# An antibody Fv against a toxin from Alphaproteobacteria

Target toxin: MIEIRFSNAAENDLAQIDTYSVSTFGNAVAADYMGGFTGAFRKLRDFPEAGRAMPALGRGIRYLSYRQHGIVYQFTGDDLLIVRIIHHAMDARRAVKQVKP

Starting Fv, with heavy (H:) and light (L:) chains each numbered sequentially: VH: QVQLVQSGAEVKKPGASVKVSCKASGYQNRFQQYNWMRQAPGQGLEWMGWILRLNKTPKYADKFQGRVTFTLDTSISTAYMELSRLRSDDTAVYYCARMDLINPFVEYWGQGTLVTVSS VL: DVVMTQSPLSLPVTLGQPASISCRSSQSLLSSEGKTLLHWYLQKPGQSPQLLIYKVSNRASGVPDRFSGSGSGTDFTLKISRVEAEDVGVYYCMQTLQDPRTFGQGTKLEIK

All structures and binding outcomes here were computed predictions, and none was measured.

## The heavy-chain loops and the toxin helices

Binding was evaluated for H:Leu101Trp, in CDR-H3, which was predicted to hurt it severely. The leucine had used its backbone to hydrogen-bond to toxin Arg42 (residues without a prefix belong to the toxin). With tryptophan, the complex could not be modelled reliably, so the cause remained unclear. The starting design stayed as the parent sequence, the best so far and the basis of the next mutant.

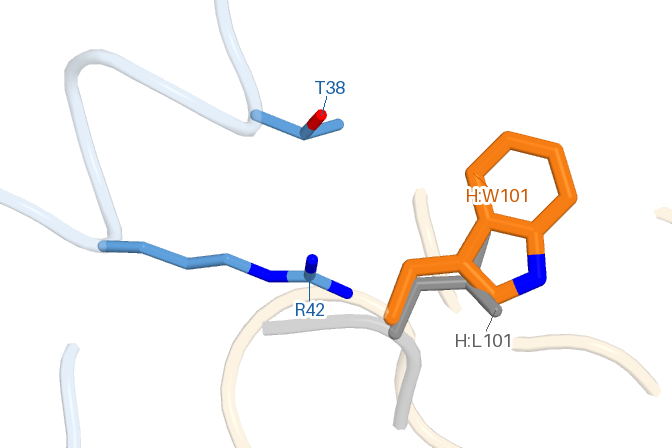
H:Leu101Trp, with the old side chain in gray, the new one in orange, and toxin Thr38 and Arg42 in blue. In every panel, a dashed line is a polar contact in that particular model; some don't hold up in repeat predictions, and the text doesn't count them.

The CDR-H1 mutant H:Arg30Asn was predicted to bind more strongly than the parent sequence, and took its place. Arginine had formed a salt bridge with Glu11 and rested against Leu14 and Ala15. Asparagine gave these up but kept the backbone-mediated hydrogen bonds with Glu11, adding further hydrogen bonding and packing there. H:Leu54 also settled against Asp18. A compact, neutral amide apparently fitted this helix better than a long cation, even beside an acidic residue.

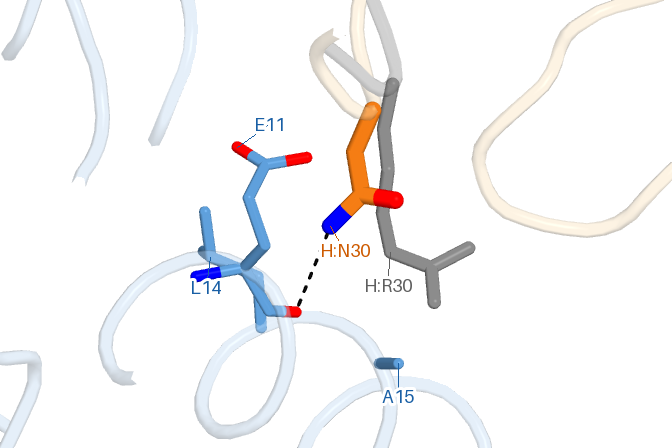
H:Arg30Asn beside toxin Glu11, Leu14 and Ala15.

H:Arg53Ala, in CDR-H2, left the predicted hold on the toxin far looser and was discarded. The arginine had made no consistent contact with the target, yet without it the Fv could not be placed with confidence. Direct contacts did not explain the loss.

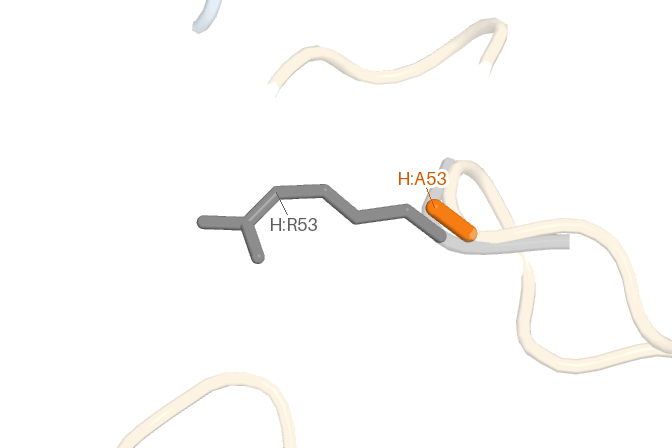
H:Arg53Ala, with no toxin residue near enough to be drawn.

With H:Asn29His, in CDR-H1, the modelled interaction was reinforced, and the replacement was kept. Both residues lay against Phe6. The imidazole may have offered that aromatic ring a broader surface than the amide had, although no new partner appeared.

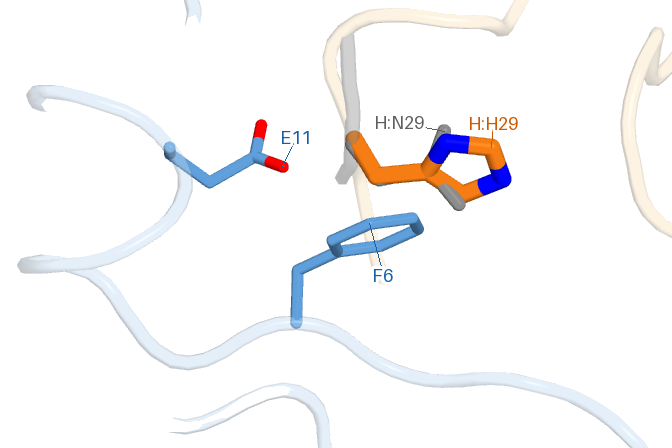
H:Asn29His near toxin Phe6 and Glu11.

H:Leu101Trp was tried again on the updated parent sequence, and its predicted effect was unfavorable. This time the complex could be modelled, and the backbone hydrogen bond to Arg42 survived. The indole gained no contact, suggesting that it added bulk where none was useful. Leucine stayed.

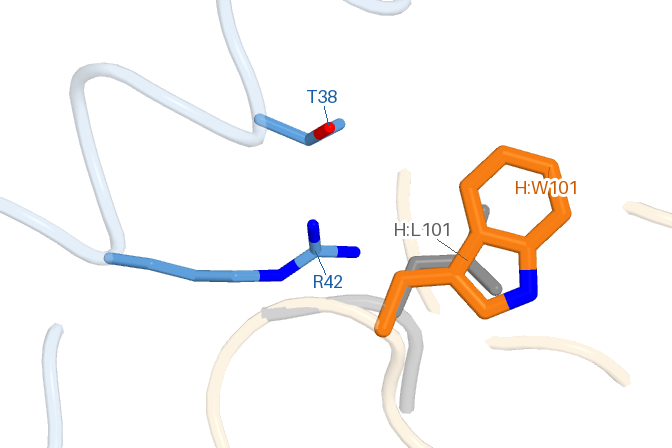
H:Leu101Trp alongside toxin Thr38 and Arg42.

Binding was next evaluated for H:Leu54Asn, in CDR-H2, which hurt it greatly in the prediction and was dropped. Leucine had packed against Asp18 and Met34, whereas asparagine only grazed Asp18. As the two side chains are similar in size, the loss of nonpolar surface beside the methionine was a likely cause.

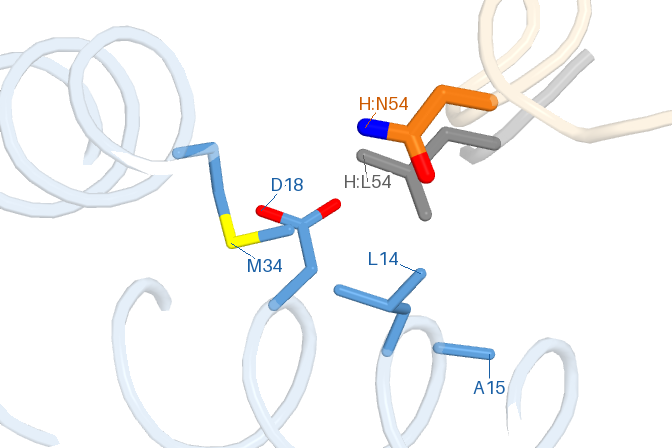
H:Leu54Asn among toxin Leu14, Ala15, Asp18 and Met34.

## The light chain and the flanks of the site

The CDR-L1 mutant L:Lys35Tyr was predicted to bind more strongly and became the parent sequence. Lysine had lacked a steady partner, but tyrosine formed a hydrogen bond with Asp46. Elsewhere, L:Glu33 gained a salt bridge to Arg42, L:Tyr54 met Met1, and H:Val106 met Glu3. The benefit may therefore have come from a wider adjustment of the interface as well as from the new bond.

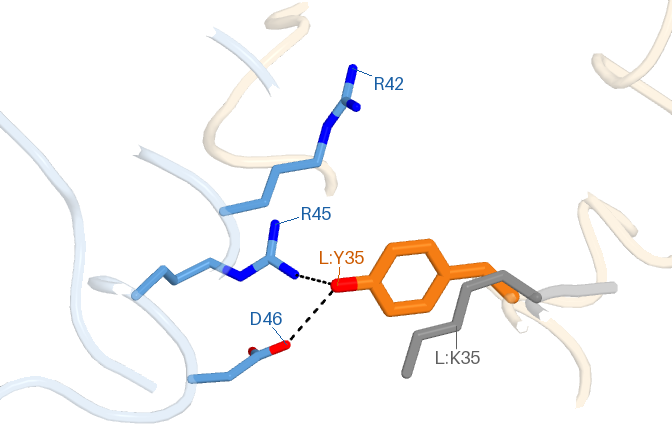
L:Lys35Tyr near toxin Arg42, Arg45 and Asp46, with the old binder superimposed on the new pose.

Together, H:Leu54His and H:Phe105His left the computed hold much looser, and neither was kept. H:His54 hydrogen-bonded to Asp18 but lost the contact with Met34. In CDR-H3, H:His105 stayed against Met1 and bonded to its backbone, but lost the phenylalanine's packing on Glu3. H:Val106 also left Glu3, and the bonds from L:Tyr35 to Asp46 and from H:Asn30 to the Glu11 backbone disappeared. The new polar contacts seemingly did not repay these losses, though neither replacement could be blamed alone.

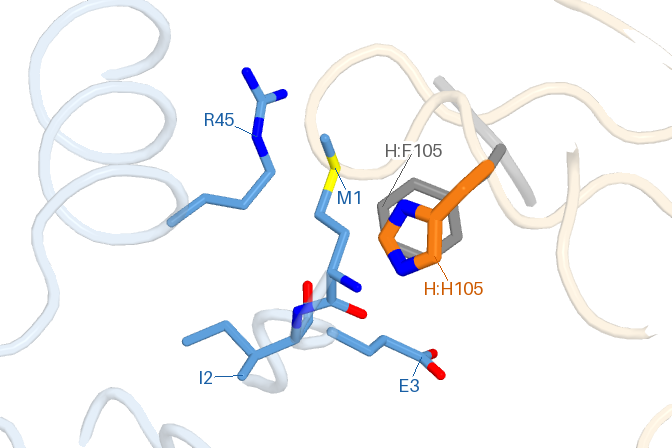
H:Phe105His beside toxin Met1, Ile2, Glu3 and Arg45.

With H:Asn30Asp and the framework replacement L:Tyr54Gly, the predicted interaction was badly undermined, and the pair was rejected. The original residues had engaged Glu11 and Met1, respectively, but the mutant gave no dependable model of the complex. Repulsion between aspartate and Glu11 was plausible, as was a cost from removing the tyrosine ring, and the two could not be separated.

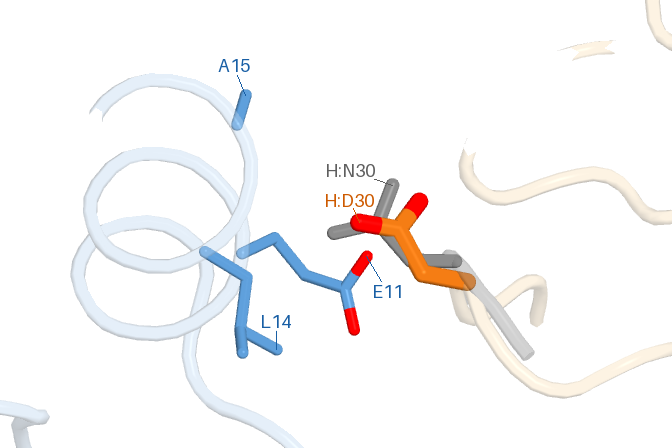
H:Asn30Asp with toxin Glu11, Leu14 and Ala15.

## CDR-H3 and CDR-H2, from Ile4 to Arg45

The CDR-H3 mutant combining H:Ile102Val and H:Pro104Glu had a favorable predicted effect, and both replacements entered the parent sequence. Valine preserved the isoleucine's packing against Ile4, Thr38 and Phe41, though not its backbone hydrogen bond to Arg45. Proline had leaned on Arg45, whereas glutamate lay against Arg42 and formed a salt bridge with it. Meanwhile, H:Phe105 lost contact with Met1 and Glu3, and H:Val106 with Glu3. The charge pair may have outweighed these losses, but neither replacement was tested alone.

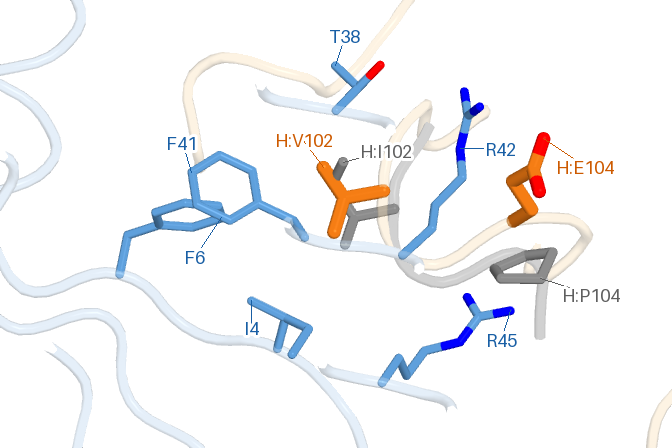
H:Ile102Val and H:Pro104Glu among toxin Ile4, Phe6, Thr38, Phe41, Arg42 and Arg45.

Binding was evaluated for H:Asn55His, in CDR-H2, which was predicted neither to help nor to hurt. Both side chains merely brushed Asp18, so there was probably little to gain or lose. Asparagine was retained.

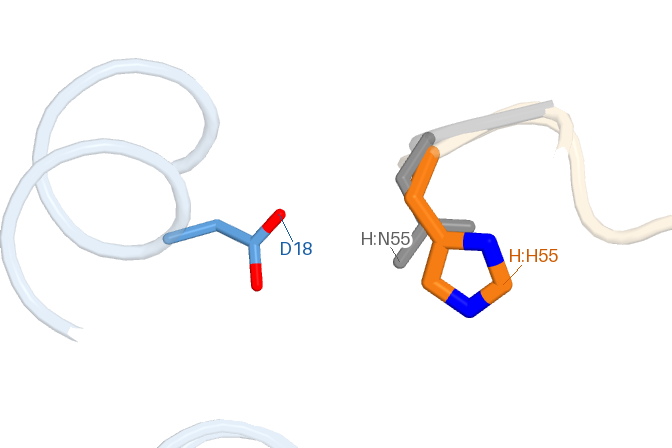
H:Asn55His next to toxin Asp18.

The CDR-H3 mutant H:Asn103Thr was expected to bind about as strongly as the parent sequence and was not adopted. Asparagine had contacted Glu3 and Ile4 and hydrogen-bonded to the Ile4 backbone, while threonine only skimmed Arg45. H:Val102 exchanged its contacts with Ile4 and Thr38 for one with Arg42. The links from L:Glu33 to Arg42 and L:Tyr35 to Asp46, by then absent from the parent's model, returned and perhaps compensated.

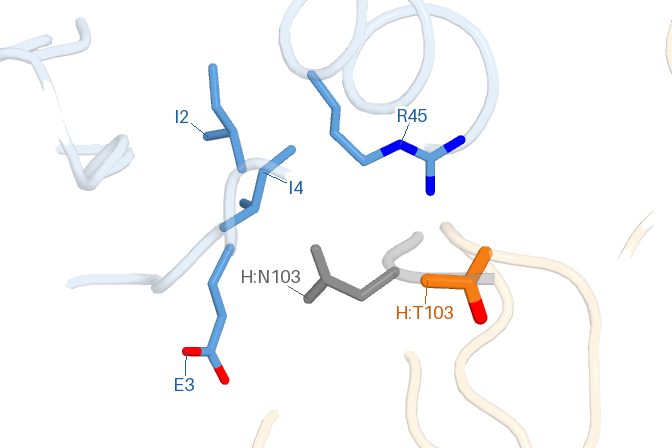
H:Asn103Thr near toxin Ile2, Glu3, Ile4 and Arg45.

H:Val102Gly left the modelled hold far looser, so valine stayed. Glycine made a backbone hydrogen bond to Arg45 but had no side chain to set against Ile4, Thr38 and Phe41. H:Phe31 lost Phe6, and H:Asn103 moved onto Met1, giving up Glu3 and its bond to the Ile4 backbone. The same light-chain links returned without rescuing this mutant, which suggested that polar contacts could not substitute for filling this largely nonpolar patch.

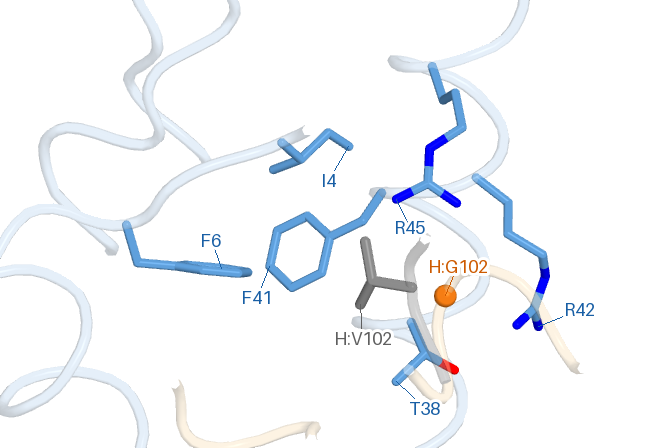
H:Val102Gly amid toxin Ile4, Phe6, Thr38, Phe41, Arg42 and Arg45.

## The surface around Phe6, Glu11 and Asp18

With H:Leu54Phe, the predicted interaction was undermined, and leucine was retained. The ring kept the contacts with Asp18 and Met34 and also reached Leu14 and Ala15. H:Glu104 gained a backbone hydrogen bond to Arg45, and H:Asn30 traded its bond to the Glu11 backbone for one to the side chain. However, H:Arg53 lost a salt bridge to Glu11 that it had acquired by this stage. The larger residue touched more of the helix but may have displaced its neighbors.

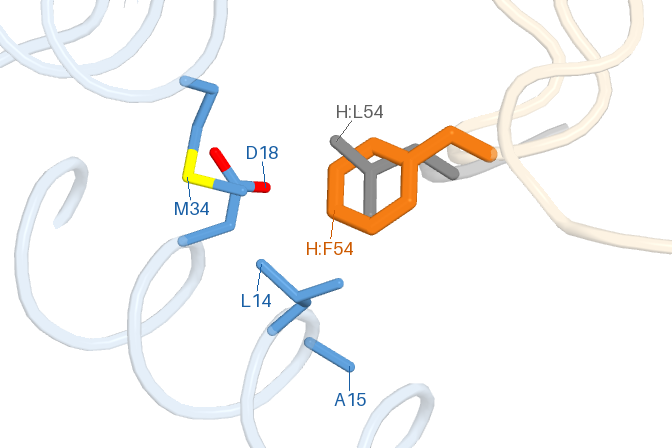
H:Leu54Phe against toxin Leu14, Ala15, Asp18 and Met34.

For the CDR-H1 pair H:Tyr27Trp and H:Asn30Lys, the computed effect was unfavorable, and the parent sequence stood. Tryptophan kept the contact with Arg5 and packed against Phe6, but lacked the tyrosine's hydrogen bond to the Phe6 backbone. Lysine remained against Glu11, yet lost the bond to that residue's backbone and formed no salt bridge. H:Phe31 also parted from Phe6, while H:Leu101 reached Thr38 and the H:Glu104 backbone bonded to Arg45. The lost hydrogen bonds may have mattered, but each replacement's share was unknown.

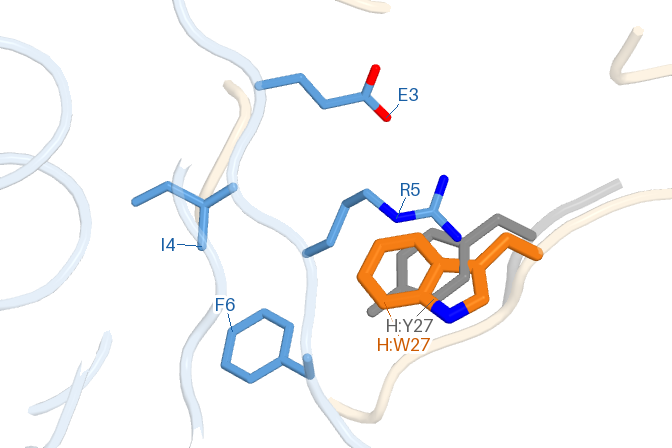
H:Tyr27Trp along toxin Glu3, Ile4, Arg5 and Phe6.

Binding was evaluated for H:Tyr27Lys, which made no clear predicted difference and was not kept. Lysine gave up the packing on Arg5 and the bond to Phe6, making only glancing contact with Phe6 and Asn8, and the bridge from H:Arg53 to Glu11 was lost. In possible compensation, H:Glu104 formed a salt bridge with Arg45, and H:Phe105 returned to Met1 and Glu3.

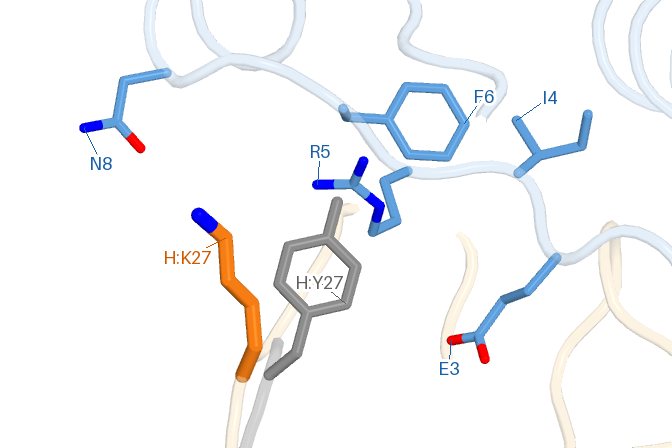
H:Tyr27Lys along toxin Glu3, Ile4, Arg5, Phe6 and Asn8.

The mutant H:Asn55Gly was predicted to bind about as strongly as the parent sequence, which was retained. Like asparagine, glycine scarcely reached Asp18. The salt bridge between H:Arg53 and Glu11 again disappeared without evident cost, so its loss alone was unlikely to explain the H:Leu54Phe result.

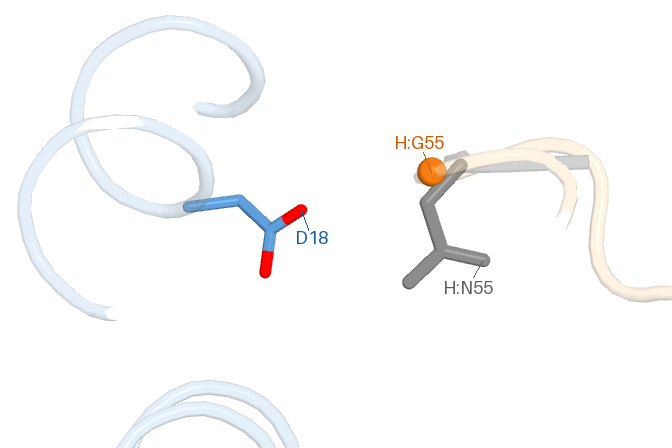
H:Asn55Gly next to toxin Asp18.

## The interface as a whole

The best design carried H:Asn29His, H:Arg30Asn, H:Ile102Val, H:Pro104Glu and L:Lys35Tyr. It was predicted to bind far better than the starting Fv, through a confidently modelled interface.

Final sequence: VH: QVQLVQSGAEVKKPGASVKVSCKASGYQHNFQQYNWMRQAPGQGLEWMGWILRLNKTPKYADKFQGRVTFTLDTSISTAYMELSRLRSDDTAVYYCARMDLVNEFVEYWGQGTLVTVSS VL: DVVMTQSPLSLPVTLGQPASISCRSSQSLLSSEGYTLLHWYLQKPGQSPQLLIYKVSNRASGVPDRFSGSGSGTDFTLKISRVEAEDVGVYYCMQTLQDPRTFGQGTKLEIK

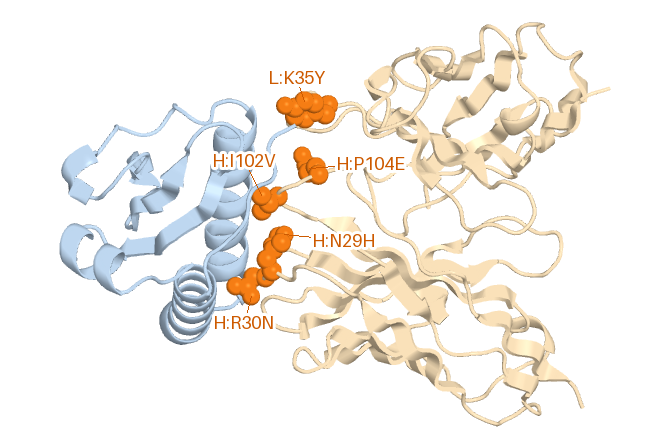
The final complex, with the toxin in pale blue, the Fv in pale orange, and side chains differing from the start as orange spheres.

The predictions favored a heavy-chain interface built on nonpolar side chains of suitable size. H:Phe31 lay against Phe6, Leu14, Thr38 and Phe41, and a branched aliphatic residue at H:102 covered Ile4, Thr38 and Phe41. Leucine was preferred at H:54, beside Met34, and histidine at H:29, against Phe6.

Around this core, they favored a neutral asparagine at H:30 facing Glu11, arginine at H:53, and, in company with H:Val102, a glutamate at H:104 facing Arg42. Tyrosine at L:35 helped when introduced, although its bond to Asp46 did not persist. H:55 tolerated both replacements tried, and H:Tyr27 and H:Asn103, despite bonding to the toxin backbone, each tolerated one as other contacts formed.

The predictions disfavored tryptophan at H:101, polar or aromatic residues at H:54, and stripping the side chain from H:53 or H:102. Charge at H:30 also looked best avoided, although aspartate and lysine were tried only alongside other replacements.